Side-chain swaps in a nanobody against a glyoxalase-family protein

The surface this nanobody covers is mostly helical, with acidic side chains lying beside a hydrophobic patch of leucines and a phenylalanine. It belongs to a glyoxalase/fosfomycin resistance/dioxygenase domain-containing protein from the Bacteroidota/Chlorobiota group.

Target sequence: MNLTLLVIRSAIPEQLAEFYTLFGLTFDYHRHGNSPYHYSAHIGPTLLEIYPLLKGQEKADTSIRLGFAINEFEQTVADLTLLGATIHQPAVETEWGLMAIVGDPEGRKIELYKETKI

Starting nanobody: QVQLVESGGGLVQPRGSLRLSCAASGFEGLTYILSWYRQAPGKEREMVSTILMSSSLINYSDSVKGRFTISRDNAKNTVYLHMNSLKPEDTAVYYCNARYRKLEPWGQGTQVTVSS

The two are predicted to dock like this:
């Protein structure tokens, strides 16, 4: 079984998508049918989509937590620090390798793991 | 070819204002991080302000917060540093730096001098 689709709703979809490109994602900006314009990126077999808020939605749901294993871990954490992004947990060695926890522009916690090359 | 060119430096009175420009060529349509750094005589180079291309993330050093503003003109691929309430300790060579993937070019710098 594969996760095929993940949709998150954002009050600032463009800014959120741009933030996530720092992890290595590439977004298409499009719509289909009567959908609002949204951002779409592949994470392996999974499609990550960033949609604007639903009608009547006042706040984004920021309780979701995402985790990414990334190749340029040290540079990515340094870039986030340079940009003043929230660092909830700085890089620390764990039994699964180097890991950090950062905040996205809407306050979602994002776990970053250093990709281990085998 | 990627190139950064700073301009707008000069001599200014205390509490005066100045606008620096960093013109970036070779980055058209790309998302990149642009930073202003400065280096005073006898001191280490320090970050002043940093912006992500769409202005979604902007950071300032504590020493310039409330006095300096970073902005971008997308049409000209130019980033500005608006410096207000200038102090003698702001005297330095100001450099722009960009980062995109493995590319990290620097400009040659522009001198800012605040007379005491």
């Amino acid at each position: 079984m594969n996760l095929t689709l993940l949709v998150i709703r954002s009050a600032i979809p463009e800014q959120l998508a741009e933030f996530y490109t720092l992890f290595g994602l590439t977004f298409d900006y499009h719509r289909h049918g009567n959908s609002p314009y949204h951002y779409s990126a592949h994470i392996g077999p999974t499609l990550l989509e960033i949609y604007p808020l639903l009608k009547g939605q006042e706040k984004a749901d920021t309780s979701i937590r995402l985790g990414f294993a990334i190749n340029e871990f040290e540079q990515t954490v340094a870039d986030l620090t340079l940009l003043g992004a929230t660092i909830h947990q700085p890089a620390v060695e764990t039994e699964w390798g180097l890991m950090a926890i950062v905040g996205d522009p809407e306050g979602r916690k994002i776990e970053l793991y250093k990709e281990t090359k085998i | 070819q990627v190139q950064l060119v700073e301009s707008g430096g000069g001599l200014v009175q205390p509490r005066g204002s100045l606008r620096l420009s960093c013109a970036a060529s070779g980055f058209e349509g790309l998302t990149y991080i642009l930073s202003w750094y400065r280096q005073a005589p006898g001191k280490e180079r320090e970050m002043v302000s940093t912006i992500l291309m769409s202005s979604s993330l902007i950071n300032y050093s504590d020493s310039v917060k409330g006095r300096f503003t970073i902005s971008r003109d997308n049409a000209k691929n130019t980033v500005y540093l608006h410096m207000n309430s200038l102090k003698p300790e702001d005297t330095a060579v100001y450099y722009c730096n960009a980062r995109y993937r493995k590319l990290e070019p620097w400009g040659q710098g522009t001198q800012v001098t605040v007379s005491s």

All structures and binding outcomes here are computed, and none has been measured. Numbering runs sequentially along each chain, without an antibody scheme. Each mutant is made from the running best, initially the starting nanobody, and compared with it.

The first mutant has proline in place of Ile33 in CDR1 and phenylalanine in place of Leu57 in CDR2. Ile33 rests against target Asp79 and Leu83, and Leu57 against target Phe19 and Leu83. Predicted binding is sharply reduced. No reliable pose emerges, so contacts cannot explain the loss, though proline may distort the backbone.

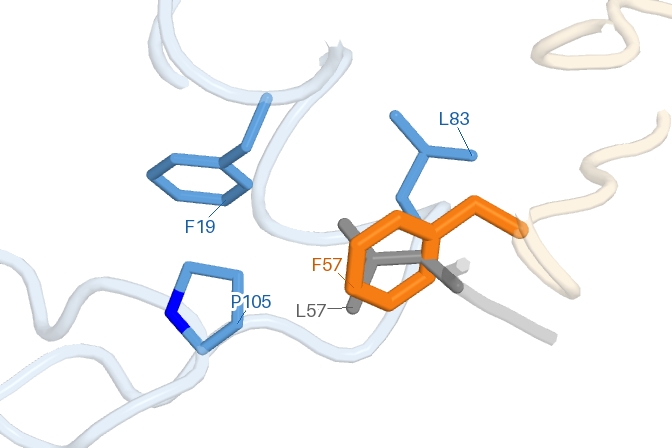
Phenylalanine in place of Leu57 near target Phe19, Leu83 and Pro105, with the old side chain gray, the new one orange and target residues blue. Throughout, dashed lines are the polar contacts of just the one model drawn; the text follows the consensus of the predictions, so the two can differ.

Phenylalanine in place of Leu57 returns, now with serine in place of Lys102, a CDR3 residue with no lasting target contact. Predicted binding is essentially unchanged. The ring trades target Leu83 for Gln15, Glu18 and Pro105 while keeping Phe19. It appears to fit, which casts suspicion on the earlier proline.

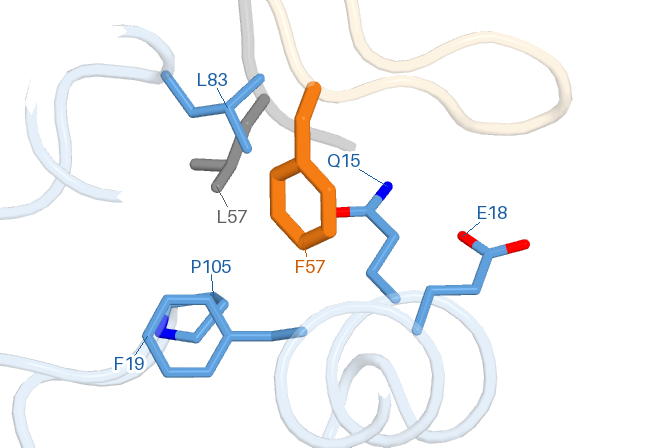
Phenylalanine in place of Leu57, with target Gln15, Glu18, Phe19, Leu83 and Pro105.

Next come tyrosine in place of Thr50, which sits against target Leu82 and Leu83, and tryptophan in place of Leu57, beside target Phe19 and Leu83. This mutant ranks far lower. The complex cannot be modelled with confidence; two bulky rings may crowd the patch.

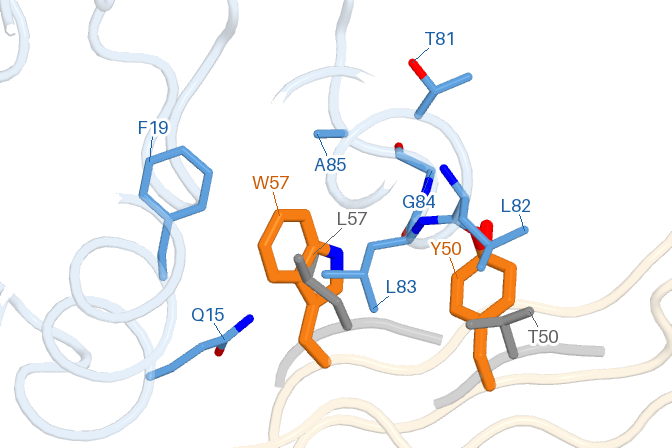
Tyrosine in place of Thr50 and tryptophan in place of Leu57, around target Phe19, Leu82 and Leu83.

Serine in place of Leu52 changes a CDR2 residue lying against target Glu18, Leu22 and Leu83. Predicted affinity increases, and this becomes the running best. Ser52 hydrogen-bonds to target Glu18, as does the backbone of binder Met53, while the backbone of binder Arg101 reaches target Gln75. A small hydroxyl probably suits the carboxylate better than leucine does.

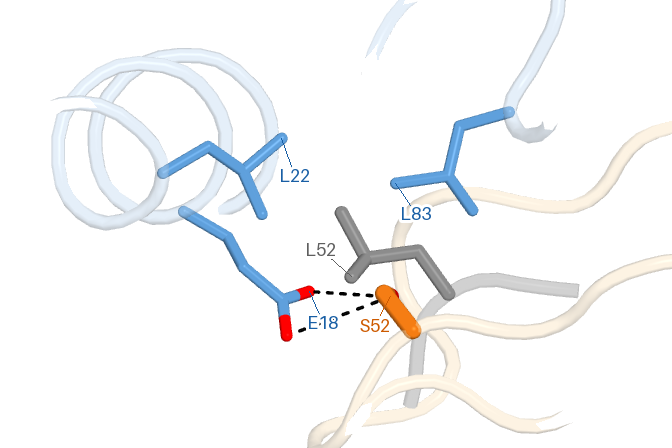
Serine in place of Leu52, with target Glu18, Leu22 and Leu83.

Glycine in place of Ser35, which only grazes target Leu82, is paired with lysine in place of Thr50, the neighbor of target Leu82 and Leu83. The pair is computed to be strongly unfavorable. With no dependable pose, one can only suspect the cost of burying a charge against leucines.

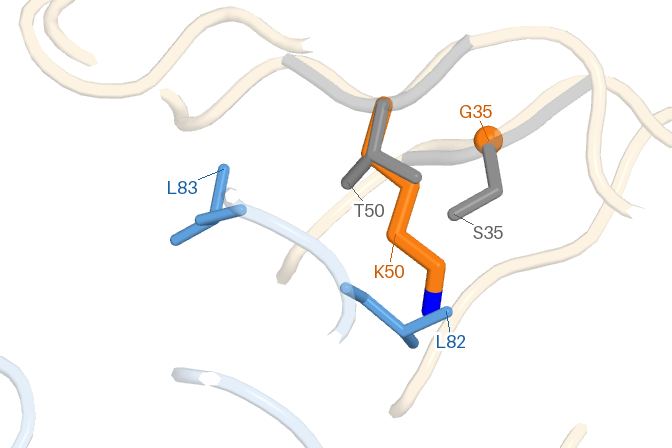
Glycine in place of Ser35 and lysine in place of Thr50, laid onto the earlier pose by target Leu82 and Leu83.

In CDR3, glycine in place of Arg101 comes with serine in place of Lys102. Arg101 makes the backbone bond to target Gln75, and Lys102 brushes target Glu72 and Gln75. The mutant underperforms badly in silico. The nanobody shifts, bringing Ser102 to target Gly24 and pulling binder Ile33 off target Asp79 and Leu83. Removing both positive charges may loosen its hold on this acidic region.

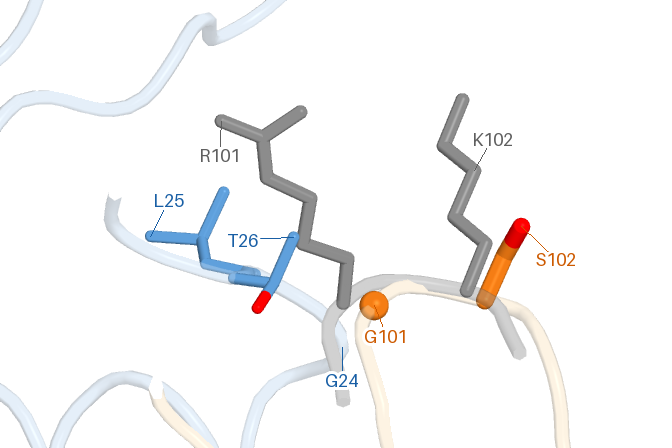
Glycine in place of Arg101 and serine in place of Lys102, with the old binder laid onto the new pose near target Gly24, Leu25 and Thr26.

Another mutant has asparagine in place of Leu57 and glutamate in place of Asn59. Leu57 now touches target Gln15, Glu18, Phe19 and Leu83, while Asn59 hydrogen-bonds to the backbone of target Leu82. Predicted affinity decreases steeply. No trustworthy pose results, but asparagine offers less hydrophobic surface, and glutamate cannot donate a bond to a backbone carbonyl.

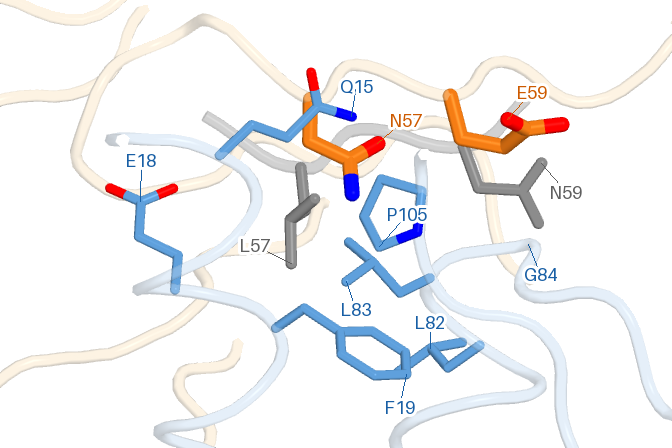
Asparagine in place of Leu57 and glutamate in place of Asn59, near target Phe19, Leu82, Leu83 and Gly84.

Lysine in place of Leu57 changes that same contact with target Phe19 and its neighbors, alongside alanine in place of Tyr100, which scarcely meets target Gln75. The result ranks much lower. Lys57 keeps only target Leu83, and the backbone bond to target Gln75 passes from binder Arg101 to Ala100. Lost hydrophobic packing is a plausible cause, though the swaps cannot be separated.

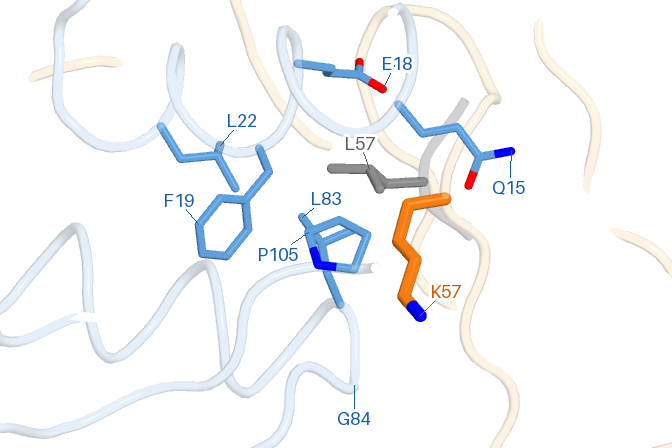
Lysine in place of Leu57, with target Gln15, Glu18, Phe19 and Leu83.

Valine in place of Arg99 alters the CDR3 residue that forms a salt bridge with target Asp79 and leans on target Leu82. Predicted binding is greatly reduced. Valine hardly reaches either, and binder Arg101 loses its bond to target Gln75. Arginine's length and charge seem to anchor the loop.

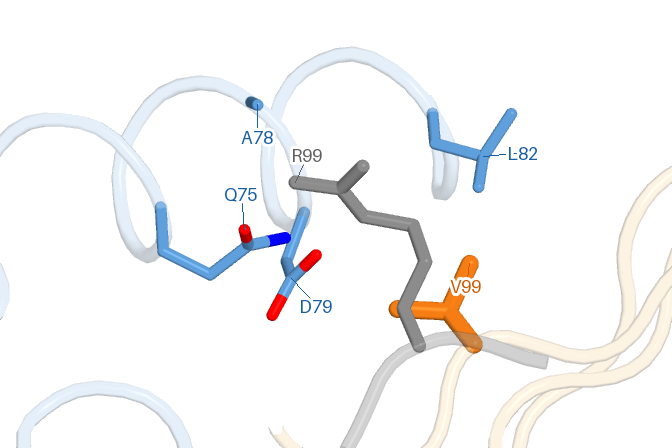
Valine in place of Arg99, with target Gln75, Asp79 and Leu82.

Glutamine in place of Arg101 changes a residue whose backbone bonds to target Gln75. The mutant ranks about level with the running best, which stays. The bond survives, as one might expect of a contact that does not use the side chain.

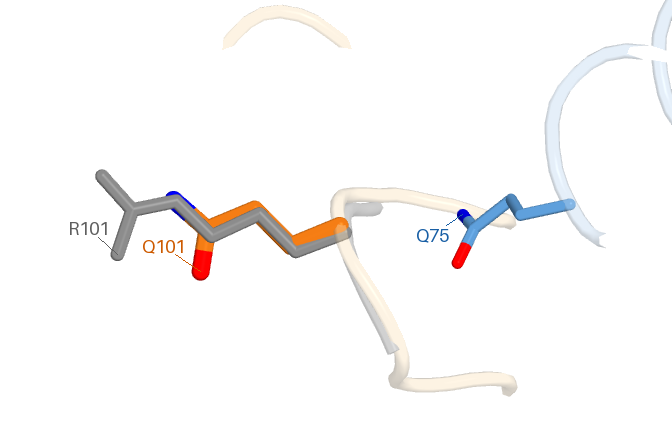
Glutamine in place of Arg101, beside target Gln75.

Leucine in place of Ser52, a hydrogen-bond partner of target Glu18, is combined with glutamate in place of Arg99, the partner of target Asp79. Predicted affinity falls a long way. The backbone bonds from binder Met53 and Ser54 to target Glu18 disappear, and Glu99, although bonded to target Gln75, sits close to the like charge of Asp79. Both swaps probably contribute.

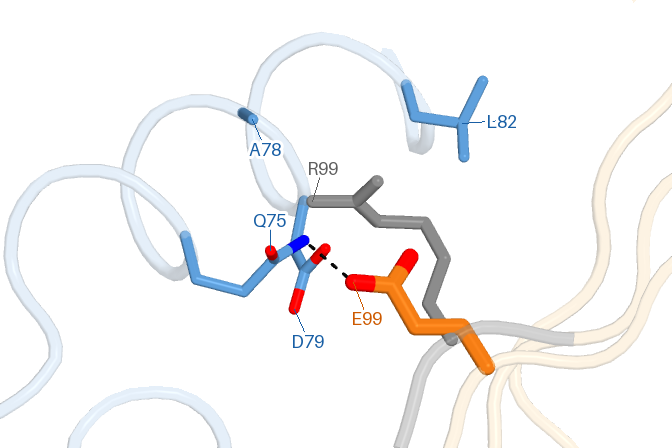
Glutamate in place of Arg99, with target Gln75, Asp79 and Leu82.

Threonine in place of Ser52, at target Glu18 and Leu83, accompanies lysine in place of Arg101, at target Gln75. This mutant underperforms in silico. Thr52 keeps serine's contacts, but binder Leu57 leaves target Leu83 and Lys101 lacks the backbone bond. The extra methyl may nudge CDR2, though either swap could be responsible.

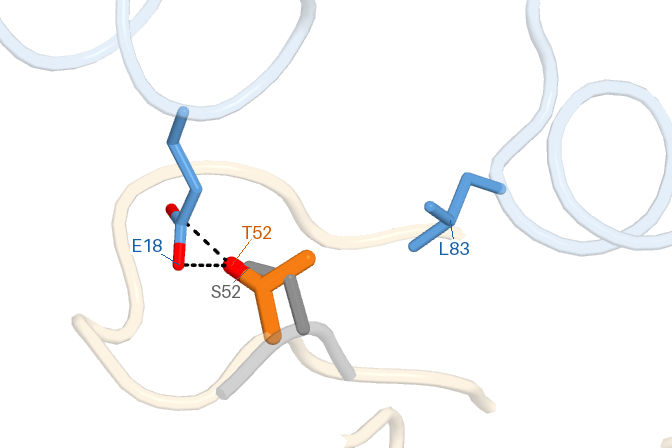
Threonine in place of Ser52, with target Glu18 and Leu83.

Valine in place of Ile33, which touches target Asp79 and Leu83, joins isoleucine in place of Asn59, which bonds to the backbone of target Leu82. Predicted binding is reduced. The pose slides, taking Val33 to target Thr21 and Leu22 and binder Thr50 off target Leu82 and Leu83. Ile59 packs there but cannot make the hydrogen bond, which may help hold the nanobody in register.

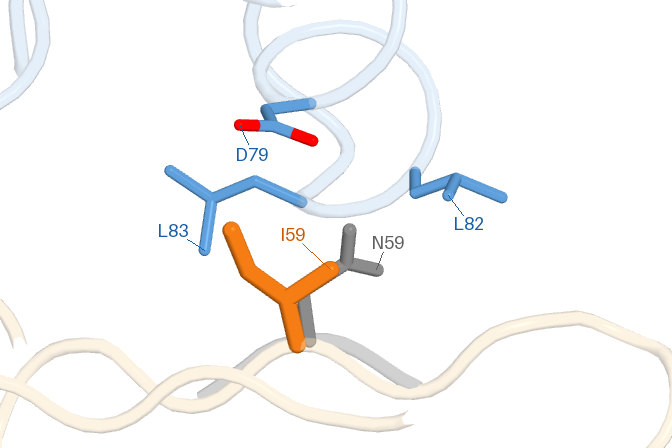
Isoleucine in place of Asn59, with the old binder laid onto the new pose near target Asp79, Leu82 and Leu83.

Proline in place of Met53 is tried with glycine in place of Arg101. The old residues make backbone bonds to target Glu18 and Gln75, respectively. The mutant ranks higher and becomes the running best. Both new residues only skim the target, so contacts do not explain the gain. Proline might stiffen CDR2 usefully, and Gly101 is evidently tolerated here, with binder Lys102 still present.

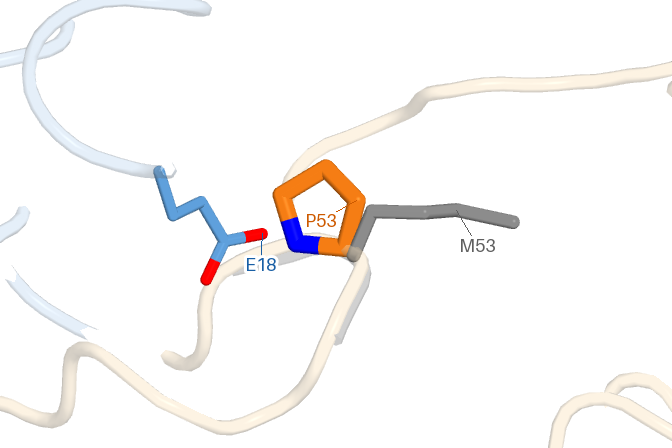
Proline in place of Met53, near target Glu18.

Lysine in place of Ser54 comes with glycine in place of Ser55. Ser54 bonds to target Glu18 through both backbone and side chain, while Ser55 is barely in contact with it. Predicted binding is improved, and both swaps carry forward. Lys54 keeps the backbone bond and lies against Glu18. Its charge may complement this acidic helix, or glycine may ease the loop's turn.

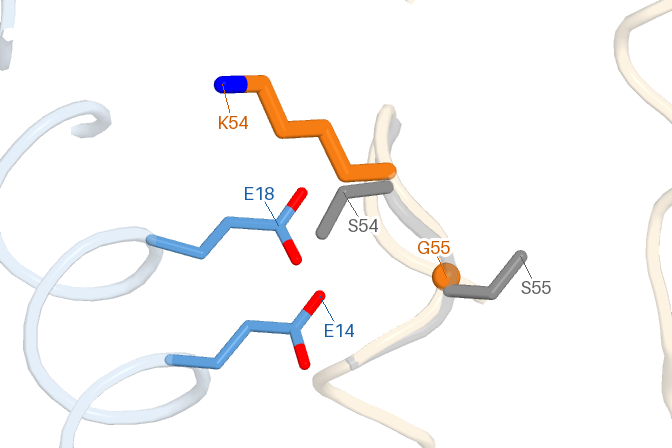
Lysine in place of Ser54 and glycine in place of Ser55, with target Glu14 and Glu18.

Tryptophan in place of Thr50 is a single swap against target Leu82 and Leu83. It is computed to be highly unfavorable. As with tyrosine and lysine here, no credible pose is found, suggesting too little room for a large side chain.

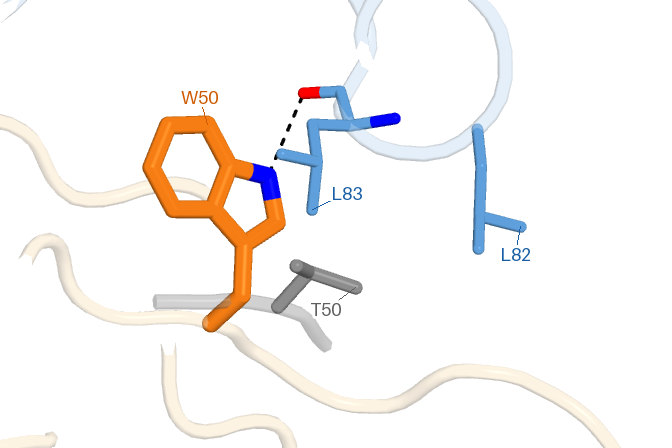
Tryptophan in place of Thr50, with target Leu82 and Leu83.

Arginine in place of Gly55, at the fringe of target Glu18, is paired with glutamine in place of Ser56, which touches target Gln15 and hydrogen-bonds to Glu18. Predicted affinity holds roughly steady, and neither swap is kept. Gln56 gains a bond to target Glu14 but gives up the side-chain bond to Glu18, perhaps an even trade. Arg55 stays peripheral.

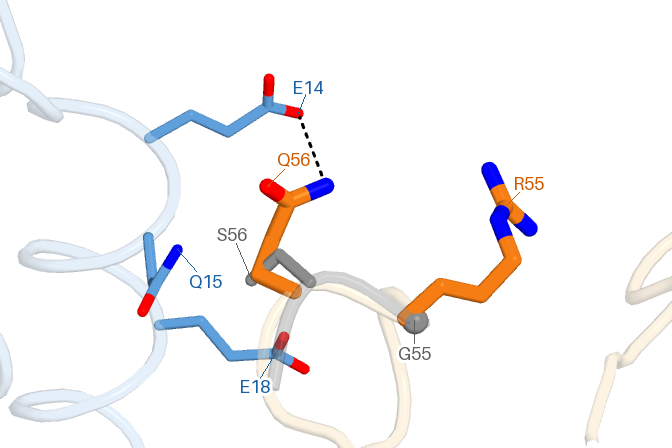
Arginine in place of Gly55 and glutamine in place of Ser56, with target Glu14, Gln15 and Glu18.

Threonine in place of Ile33 and lysine in place of Arg99 change two neighbors of target Asp79, one packed against it and the other salt-bridged. The mutant ranks lower. Thr33 makes only glancing contact, and Lys99 touches target Asp79 and Leu82 without the salt bridge. Positive charge alone may not substitute for arginine's reach, though lost packing could matter too.

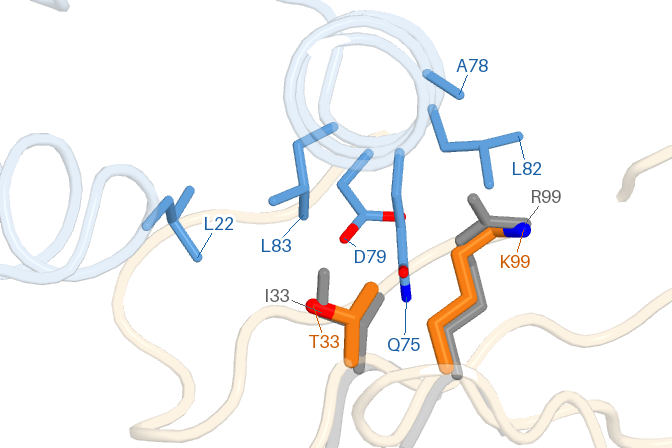
Threonine in place of Ile33 and lysine in place of Arg99, with target Leu22, Asp79, Leu82 and Leu83.

The best design overall carries Ser52, Pro53, Lys54, Gly55 and Gly101, and ranks far higher than the start. In its confidently predicted interface, the backbone of Gly101 bonds to target Gln75 and binder Lys102 forms a salt bridge with target Glu72.

Final nanobody: QVQLVESGGGLVQPRGSLRLSCAASGFEGLTYILSWYRQAPGKEREMVSTISPKGSLINYSDSVKGRFTISRDNAKNTVYLHMNSLKPEDTAVYYCNARYGKLEPWGQGTQVTVSS

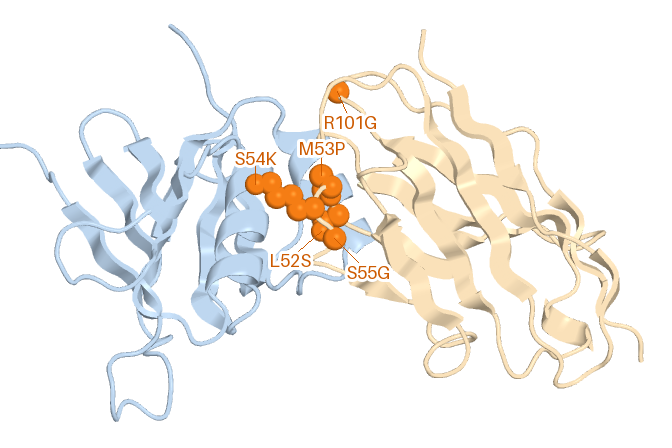
The whole final complex, with the target pale blue, the binder pale orange and side chains that differ from the start as orange spheres.

The predictions favor a binder that surrounds target Glu18 with hydrogen-bond donors, using serine at binder position 52 and the loop through Lys54 and Ser56. They favor arginine at binder position 99 for target Asp79, and perhaps a positive charge near target Glu72. Over target Phe19, Leu82 and Leu83, the preferred binder residues are Ile33, a compact Thr50, leucine or phenylalanine at 57, and Asn59 to bond with the target backbone. Binder positions 55 and 101 look more forgiving. The models argue against bulk at binder position 50 and against losing Arg99, and, less firmly because those swaps came in pairs, against polar side chains at 57, replacing Ile33 or Asn59, and removing the charges at 101 and 102 together.